Nanobody designs against a clostridial GGDEF domain protein

The target was a putative membrane-bound protein with a GGDEF domain, from Clostridia.

Target sequence: MLRISNIKKIIQEKSDELERVNKELEEANQKLEKLSQTDSLTGIFNRSVFDRTIRAEWDRCKRHHSPLSLIMVDIDIFKAYNDNYGHQAGDDCIRWVAQSLRACVKRSSDIVARYGGDEFAVILPHVNRDTAVQFADQIRKKVLELAIPHPFSPVSPYLTISAGVQTLIPSDELSIEKLIRTADQALYEAKKEHNEVVGI

Starting nanobody, numbered sequentially along the chain: QVQLQESGGGLVQAGGSLRLSCAASGSLSSINILGWYRQAPGKQRELVAVITSLGTRYADSVKGRFTISRDNAKNTVYLQMDSLRPEDTAVYYCNAATTGRRGKNYWGQGTQVTVSS

The two are predicted to dock like this:
Amino acid sequence: MLRISNIKKIIQEKSDELERVNKELEEANQKLEKLSQTDSLTGIFNRSVFDRTIRAEWDRCKRHHSPLSLIMVDIDIFKAYNDNYGHQAGDDCIRWVAQSLRACVKRSSDIVARYGGDEFAVILPHVNRDTAVQFADQIRKKVLELAIPHPFSPVSPYLTISAGVQTLIPSDELSIEKLIRTADQALYEAKKEHNEVVGI
Amino acid sequence: QVQLQESGGGLVQAGGSLRLSCAASGSLSSINILGWYRQAPGKQRELVAVITSLGTRYADSVKGRFTISRDNAKNTVYLQMDSLRPEDTAVYYCNAATTGRRGKNYWGQGTQVTVSS
Repeated sequence: MLRISNIKKIIQEKSDELERVNKELEEANQKLEKLSQTDSLTGIFNRSVFDRTIRAEWDRCKRHHSPLSLIMVDIDIFKAYNDNYGHQAGDDCIRWVAQSLRACVKRSSDIVARYGGDEFAVILPHVNRDTAVQFADQIRKKVLELAIPHPFSPVSPYLTISAGVQTLIPSDELSIEKLIRTADQALYEAKKEHNEVVGI
Repeated sequence: QVQLQESGGGLVQAGGSLRLSCAASGSLSSINILGWYRQAPGKQRELVAVITSLGTRYADSVKGRFTISRDNAKNTVYLQMDSLRPEDTAVYYCNAATTGRRGKNYWGQGTQVTVSS
């Protein structure tokens, strides 16, 4: 015959065990995520690598009084692509664009990462604004030359990307957040026309 | 400005061959993407073959049977179509596109290909 106090004690012990197991699972998941450096869909670097790299290169470029350029890239009219061709076709598209971006990057210091769903980021340390804009335009042209059909786009029969470029010489009066935010602003402007590169 | 005119379409038996030509009025040397599309009755226009600086690409339904090529000296794009099937019946369109800032797209008026069984 079990007393109510014994049942409450068993429930509390199970609750404590569940909390411990959940904490251990969360810690294991965090360790596995930190060990992973690549985006599983595209094979390029993931957002975690981007976050660490932009911070490291900010500090390095600051010490060398050298420009740091950031390119933010978005696939044009991608929701319509997915809605009409399905998510598997959209994943293939993201993969092809990511591989094209990676192929453009030649220096070991240059990083291509998947920033979000259909968004990518390129970090170019020691690269001035004009060179970064030219590089972004080469990426745009290379993606267009993949000639991936996009009949739902109002700007091209082929899939295109837009890119925003910002370049700063890091200093105590500037921040990584400002670099990212202003590159995002440039991307927003590029997306008004699509198939475009804007540098601020 | 580039104007495109297709030719070489017609009626052919299944298993036969046709060669489509697309003559340009302007220079193709400034054109980065050249392609052939087709539109069957009641269907949307679809890519058949494309040639760019990265090479050639074909729709799965025509791979191994069709070949796209360009001759910049003759200002012409070709589509060699072999082992034709009734499902290849469509109006075939030539497309030319630039990769510049406000990239231009040019289309021909189309040429009918009919493949009888």

All structures and binding outcomes here were predictions, with no affinity measurements behind them.

The first design, L54M+A97V, was expected to enhance affinity and became the parent sequence. In the binder's CDR3, A97 had only grazed target Y158, whereas valine packed against L144, P157 and Y158. In CDR2, M54 kept leucine's contacts with target E145 and L146. Better filling of the hydrophobic patch by valine plausibly outweighed the lost hydrogen bonds from binder T52 and N95, though neither mutation was tested alone.

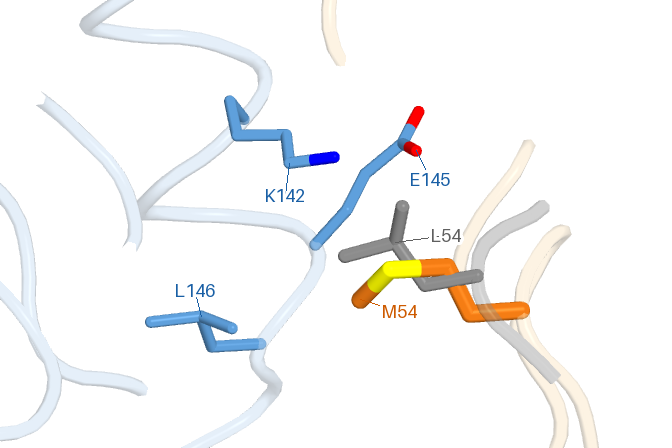
L54M beside target K142, E145 and L146, with the old side chain in gray, the new one in orange and target residues in blue. These views use one predicted model apiece and draw its polar contacts as dashes; the text goes by what most predictions agree on, which may be fewer bonds.

N95W+R102N was far less likely to bind, by the model, which found no reliable placement for it. Binder R102 had formed salt bridges with target E193 and E196, and N95 had sat at the edge of target P157 and Y158. Either the lost charge or crowding by tryptophan could have been responsible.

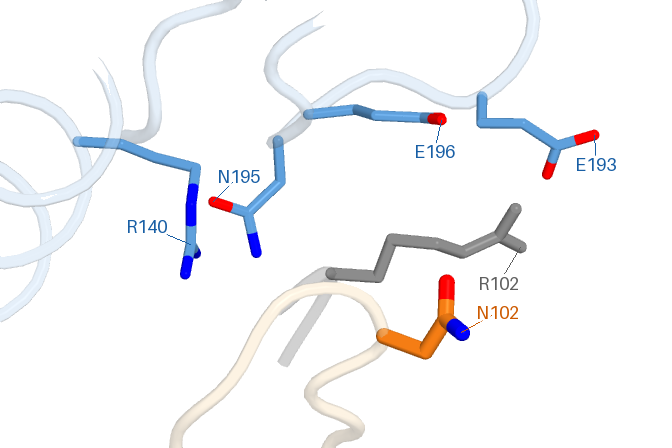
R102N, overlaid on the parent pose, near target R140, E193, N195 and E196.

G35M+V97M was predicted to destabilize the complex severely. Binder V97 had fitted against target L144, P157 and Y158, with G35 just within reach of the same tyrosine. The variant had no dependable pose to inspect, but two long methionines may have overfilled that space.

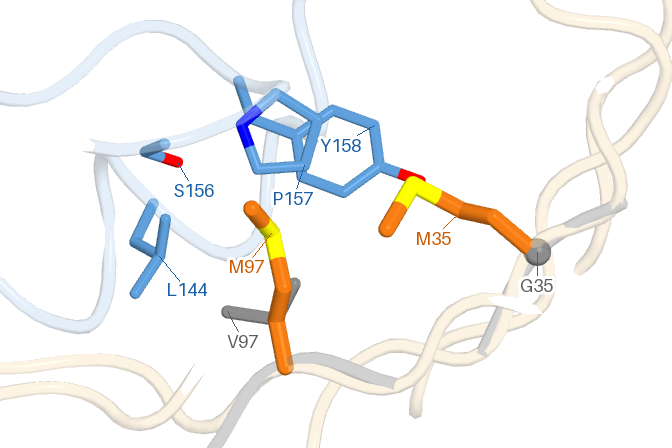
V97M and G35M, overlaid on the parent pose, with target L144, P157 and Y158.

With G100S+G103Q, the model rated binding more likely, and both mutations were carried forward. Binder G103 had scarcely met the target, but glutamine lay against target L144 and S156 and hydrogen-bonded to the serine. S100 lost the backbone hydrogen bond that glycine had made to target R140. The contacts pointed to glutamine's reach and polar tip as a possible benefit, although its effect was not isolated.

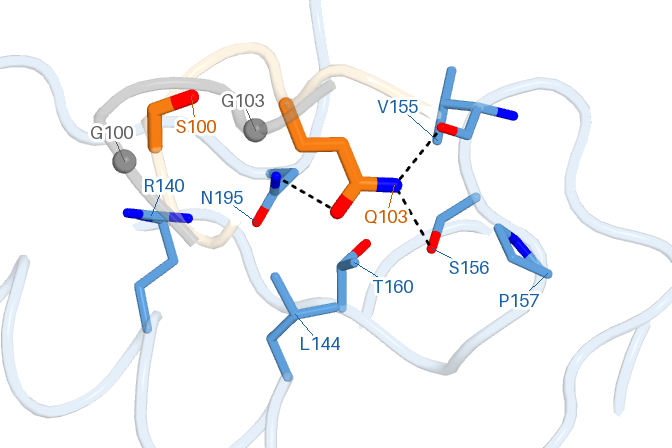
G103Q and G100S among target R140, L144, S156 and N195.

I31F+T99D was expected to reduce affinity. Binder T99 had packed against target K141, L144 and E145 and made a backbone hydrogen bond to R140. Aspartate formed salt bridges with R140 and K141 but gave up that bond and the L144 and E145 contacts, which may have offset the charge pairing. Binder position 31 made no lasting contact with either side chain, so any effect there was probably indirect.

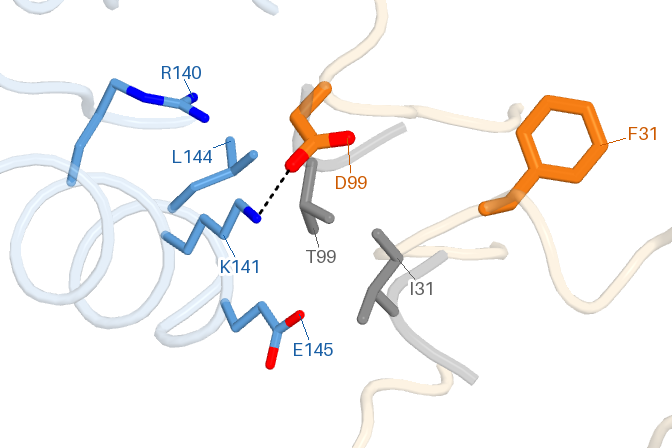
T99D and I31F with target R140, K141, L144 and E145.

A large reduction in affinity was predicted for I31L+S53R. Binder S53 exchanged its hydrogen bond to target E145 for an arginine salt bridge, while neighbouring T52 lost its hold on the same glutamate. L31 remained out of steady contact. A long side chain at 53 may have disturbed the close fit of CDR2 despite its complementary charge.

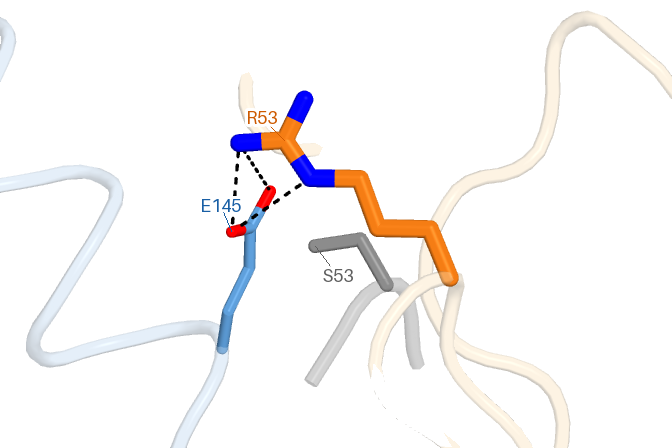
S53R next to target E145.

Q103L+N105S made binding much less likely, by the model, and left the binder's placement uncertain. Leucine could not reproduce the side-chain hydrogen bond from binder Q103 to target S156, and serine offered less surface than N105 had laid against target P157. Either loss might have loosened the grip on this target loop.

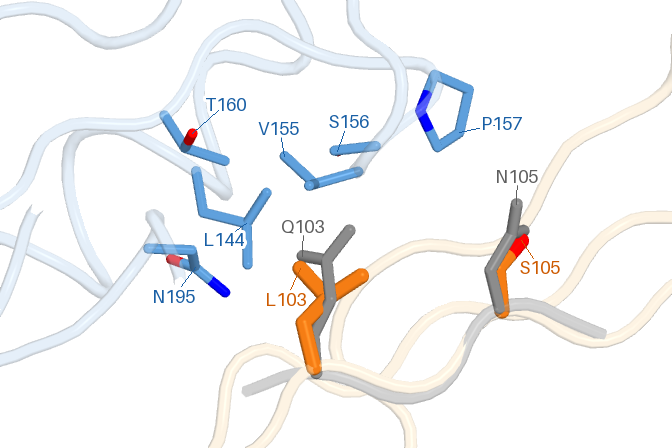
Q103L and N105S, superposed on the parent pose, near target L144, S156 and P157.

For M54L+T99V+Q103L, the prediction was a strongly destabilized complex, and no convincing pose emerged. Binder position 54, which had rested on target E145, returned to its starting leucine. Valine removed the hydroxyl of T99 beside target K141, L144 and E145, and Q103L again removed the amide that bonded to target S156. A more hydrophobic CDR3 may have been a poor match for this partly polar surface.

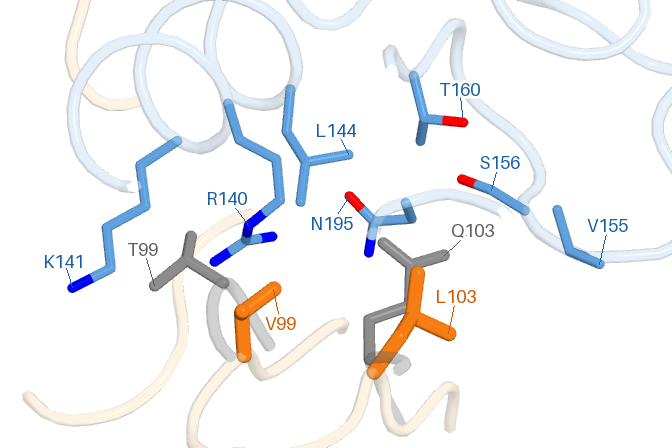
Q103L and T99V, placed on the parent pose, with target R140, K141, L144 and S156.

R102P+Q103L was expected to reduce affinity sharply. The model could not settle on a bound arrangement. In the parent sequence, R102 only brushed target E193 and N195, while Q103 engaged target L144 and S156. Every design carrying Q103L had fared similarly, which suggested that the glutamine mattered, though it had always been changed alongside other residues.

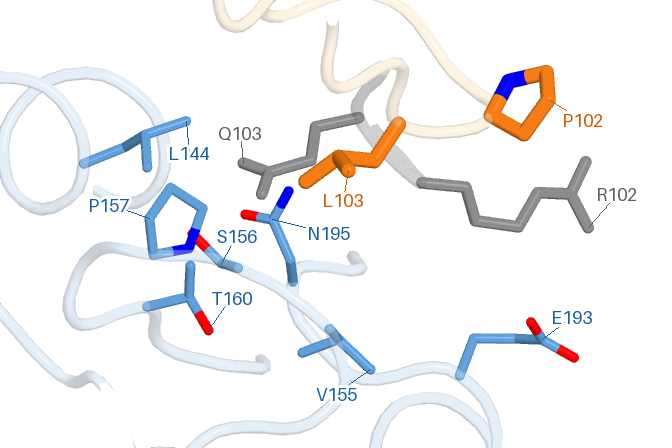
Q103L and R102P, overlaid on the parent pose, near target L144, S156, E193 and N195.

L28I+T99D+R102P was predicted to stabilize the complex greatly and became the new parent sequence. This time D99 retained the backbone hydrogen bond to target R140 and packed against K141, though it lay near the like-charged E145. Binder R57 gained packing against target A147, and neither I28 nor P102 made steady contact. The contacts did not explain so large a gain. Proline may have stiffened CDR3 in a shape that suited aspartate, and it was evidently tolerated in this setting.

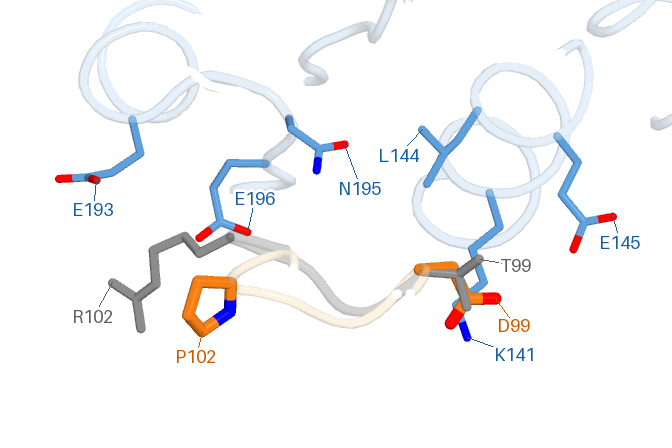
T99D and R102P with target K141, L144, E145, E193 and E196.

N32R+T98I was less likely to bind than this parent sequence, by the model. Binder R32, like the asparagine before it, only skimmed target E145 and formed no salt bridge, while I98 lost threonine's faint contact with target L144. Nearby, binder D99 traded its backbone bond to target R140 for a salt bridge and shifted its packing from K141 to L144. The cost may therefore have come from a rearranged loop.

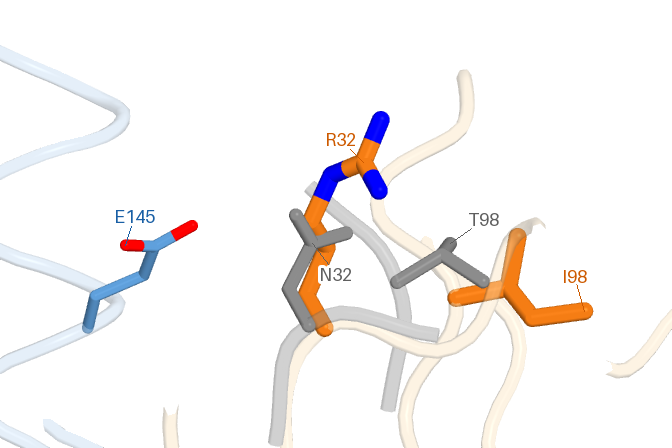
N32R and T98I near target E145.

Lower affinity was expected from I33L+V50A+S53Q. Binder residue 33 kept target Y158 but moved from L144 to A147, and the smaller A50 left A147 for Y158. Q53 lost serine's hydrogen bond to target E145. Binder Q103 and N105 also lost their packing against target S156 and P157, suggesting that the reshaped hydrophobic face had shifted the binder.

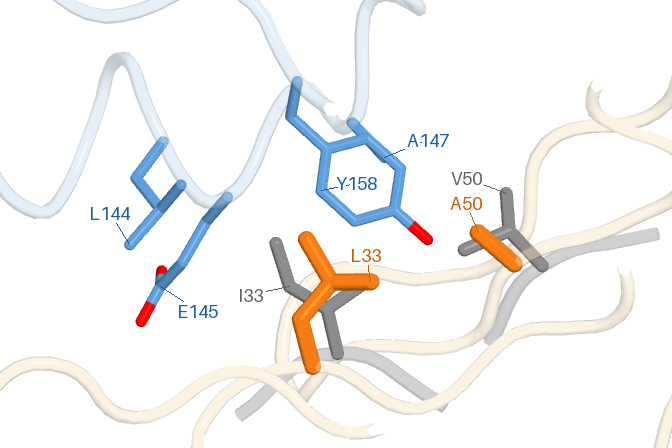
I33L and V50A with target L144, E145, A147 and Y158.

T98P+D99T was predicted to destabilize the complex. Proline stayed at the margin of target L144, and the restored T99 regained its packing against L144 and E145. However, binder R101 lost its salt bridge to target D137, its packing against E196 and its hydrogen bond to the V197 backbone. Disturbing this arginine apparently cost more than the added packing returned.

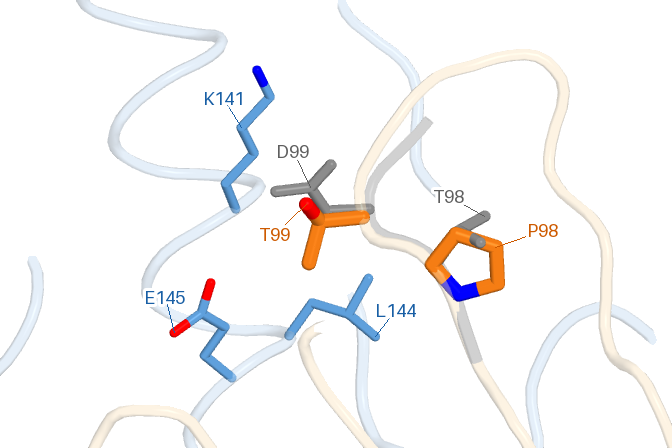
D99T and T98P beside target K141, L144 and E145.

The model found T52S+D99Y+R101K far less likely to bind and gave it no trustworthy pose. Binder R101 had bridged target D137 and E196 while bonding to the backbone of V197, a network that lysine's single amino group would struggle to span. Tyrosine also added bulk beside target R140 and K141. Binder T52 had made only marginal contact, but the three effects could not be separated.

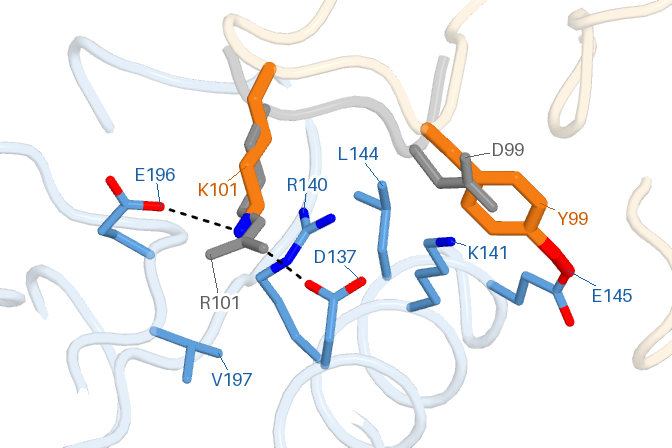
R101K and D99Y among target D137, R140, K141, E196 and V197.

The double reversion D99T+P102R was expected to reduce affinity substantially. T99 kept the backbone bond to target R140 and packed against L144 and E145 in place of K141, while R102 hardly reached target E193. Because I28 remained, the result tied the earlier gain to D99 and P102 taken together. The modest contact changes left its size unexplained.

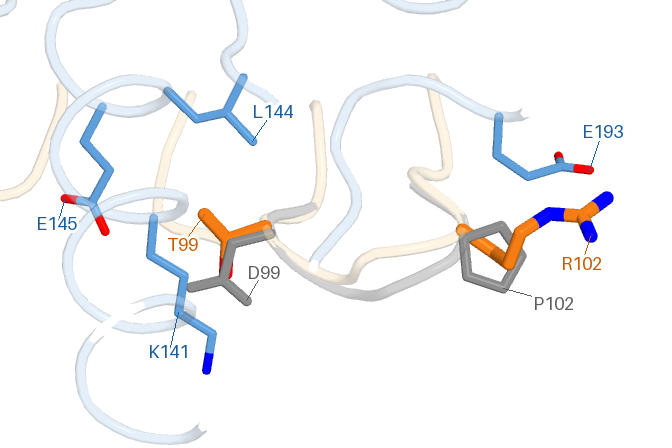
D99T and P102R with target K141, L144, E145 and E193.

With D99W+R101L, binding became far less likely, by the model, and the pose was unresolved. Leucine could not form the salt bridges that binder R101 had made with target D137 and E196, and tryptophan put a bulky ring where D99 had met target R140 and K141. Hydrophobic side chains probably suited this charged patch poorly.

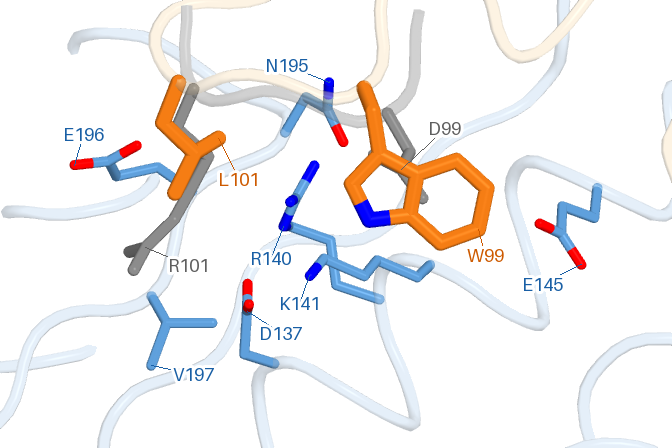
R101L and D99W near target D137, R140, K141, E196 and V197.

Strong destabilization was predicted for S53R+R57N. Binder R53 again formed a salt bridge with target E145. R57 had hydrogen-bonded to the backbone of target L146 and A147 and packed against A147, but the shorter asparagine made no persistent contact. The new charge pair seemed unable to replace that backbone recognition, and R53 may have carried a cost of its own.

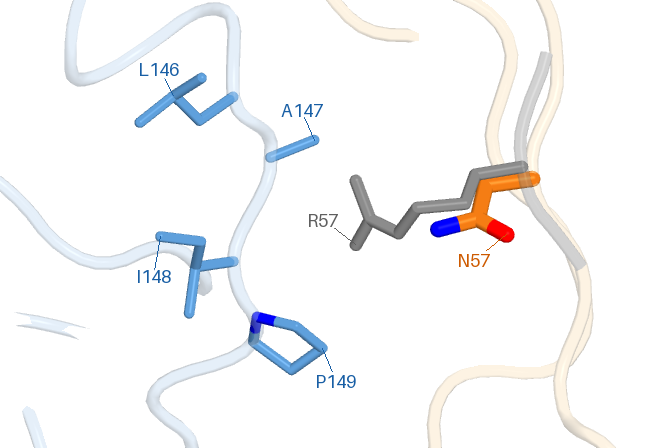
R57N beside target L146, A147, I148 and P149.

I33F+N95T+S100N was expected to reduce affinity greatly. Binder F33 added target A147 to isoleucine's contacts with L144 and Y158, T95 gained packing against target P157 and a hydrogen bond to Y158, and N100 lost serine's marginal contacts. Meanwhile, binder Y37 and D99 lost their hydrogen bonds to target Y158 and R140, respectively. The added contacts may have come at the price of displacing the binder.

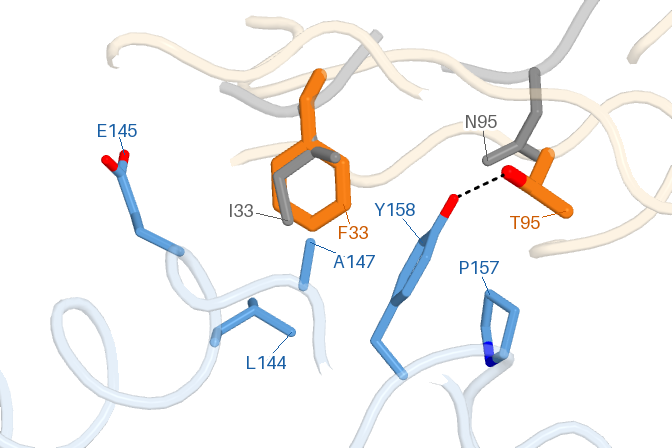
I33F and N95T with target L144, A147, P157 and Y158.

The best design overall was L28I+L54M+A97V+T99D+G100S+R102P+G103Q. By the model, it was far more likely to bind than the starting nanobody, and its interface was predicted with confidence.

Final sequence: QVQLQESGGGLVQAGGSLRLSCAASGSISSINILGWYRQAPGKQRELVAVITSMGTRYADSVKGRFTISRDNAKNTVYLQMDSLRPEDTAVYYCNAVTDSRPQKNYWGQGTQVTVSS

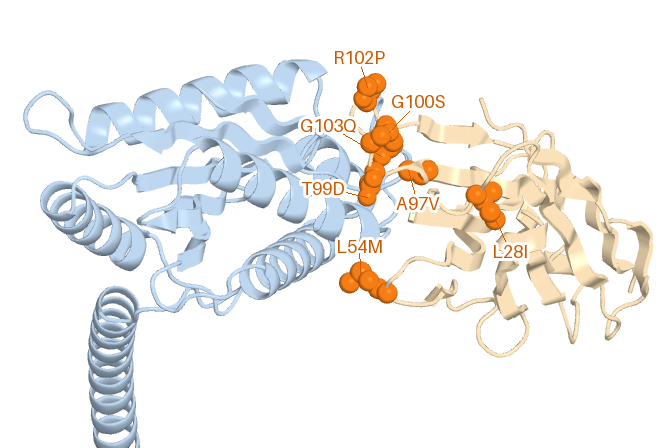
The whole final complex, with the target in pale blue, the binder in pale orange and the mutated side chains as orange spheres.

The predictions favored compact hydrophobic side chains at binder I33, V50 and V97 against target L144, A147, P157 and Y158, supported by framework Y37 on Y158 and L47 on P149. Around that core they favored precise polar contacts: binder S53 with target E145, R57 with the L146 and A147 backbone, R101 with D137 and E196, and Q103 with S156. Binder M54 and N105 added packing, and aspartate at 99 was preferred in combination with proline at 102. Although mutations always came in groups, the results argued against extra bulk near target Y158, long side chains at binder 53, and hydrophobic replacements at binder 99, 101 or 103.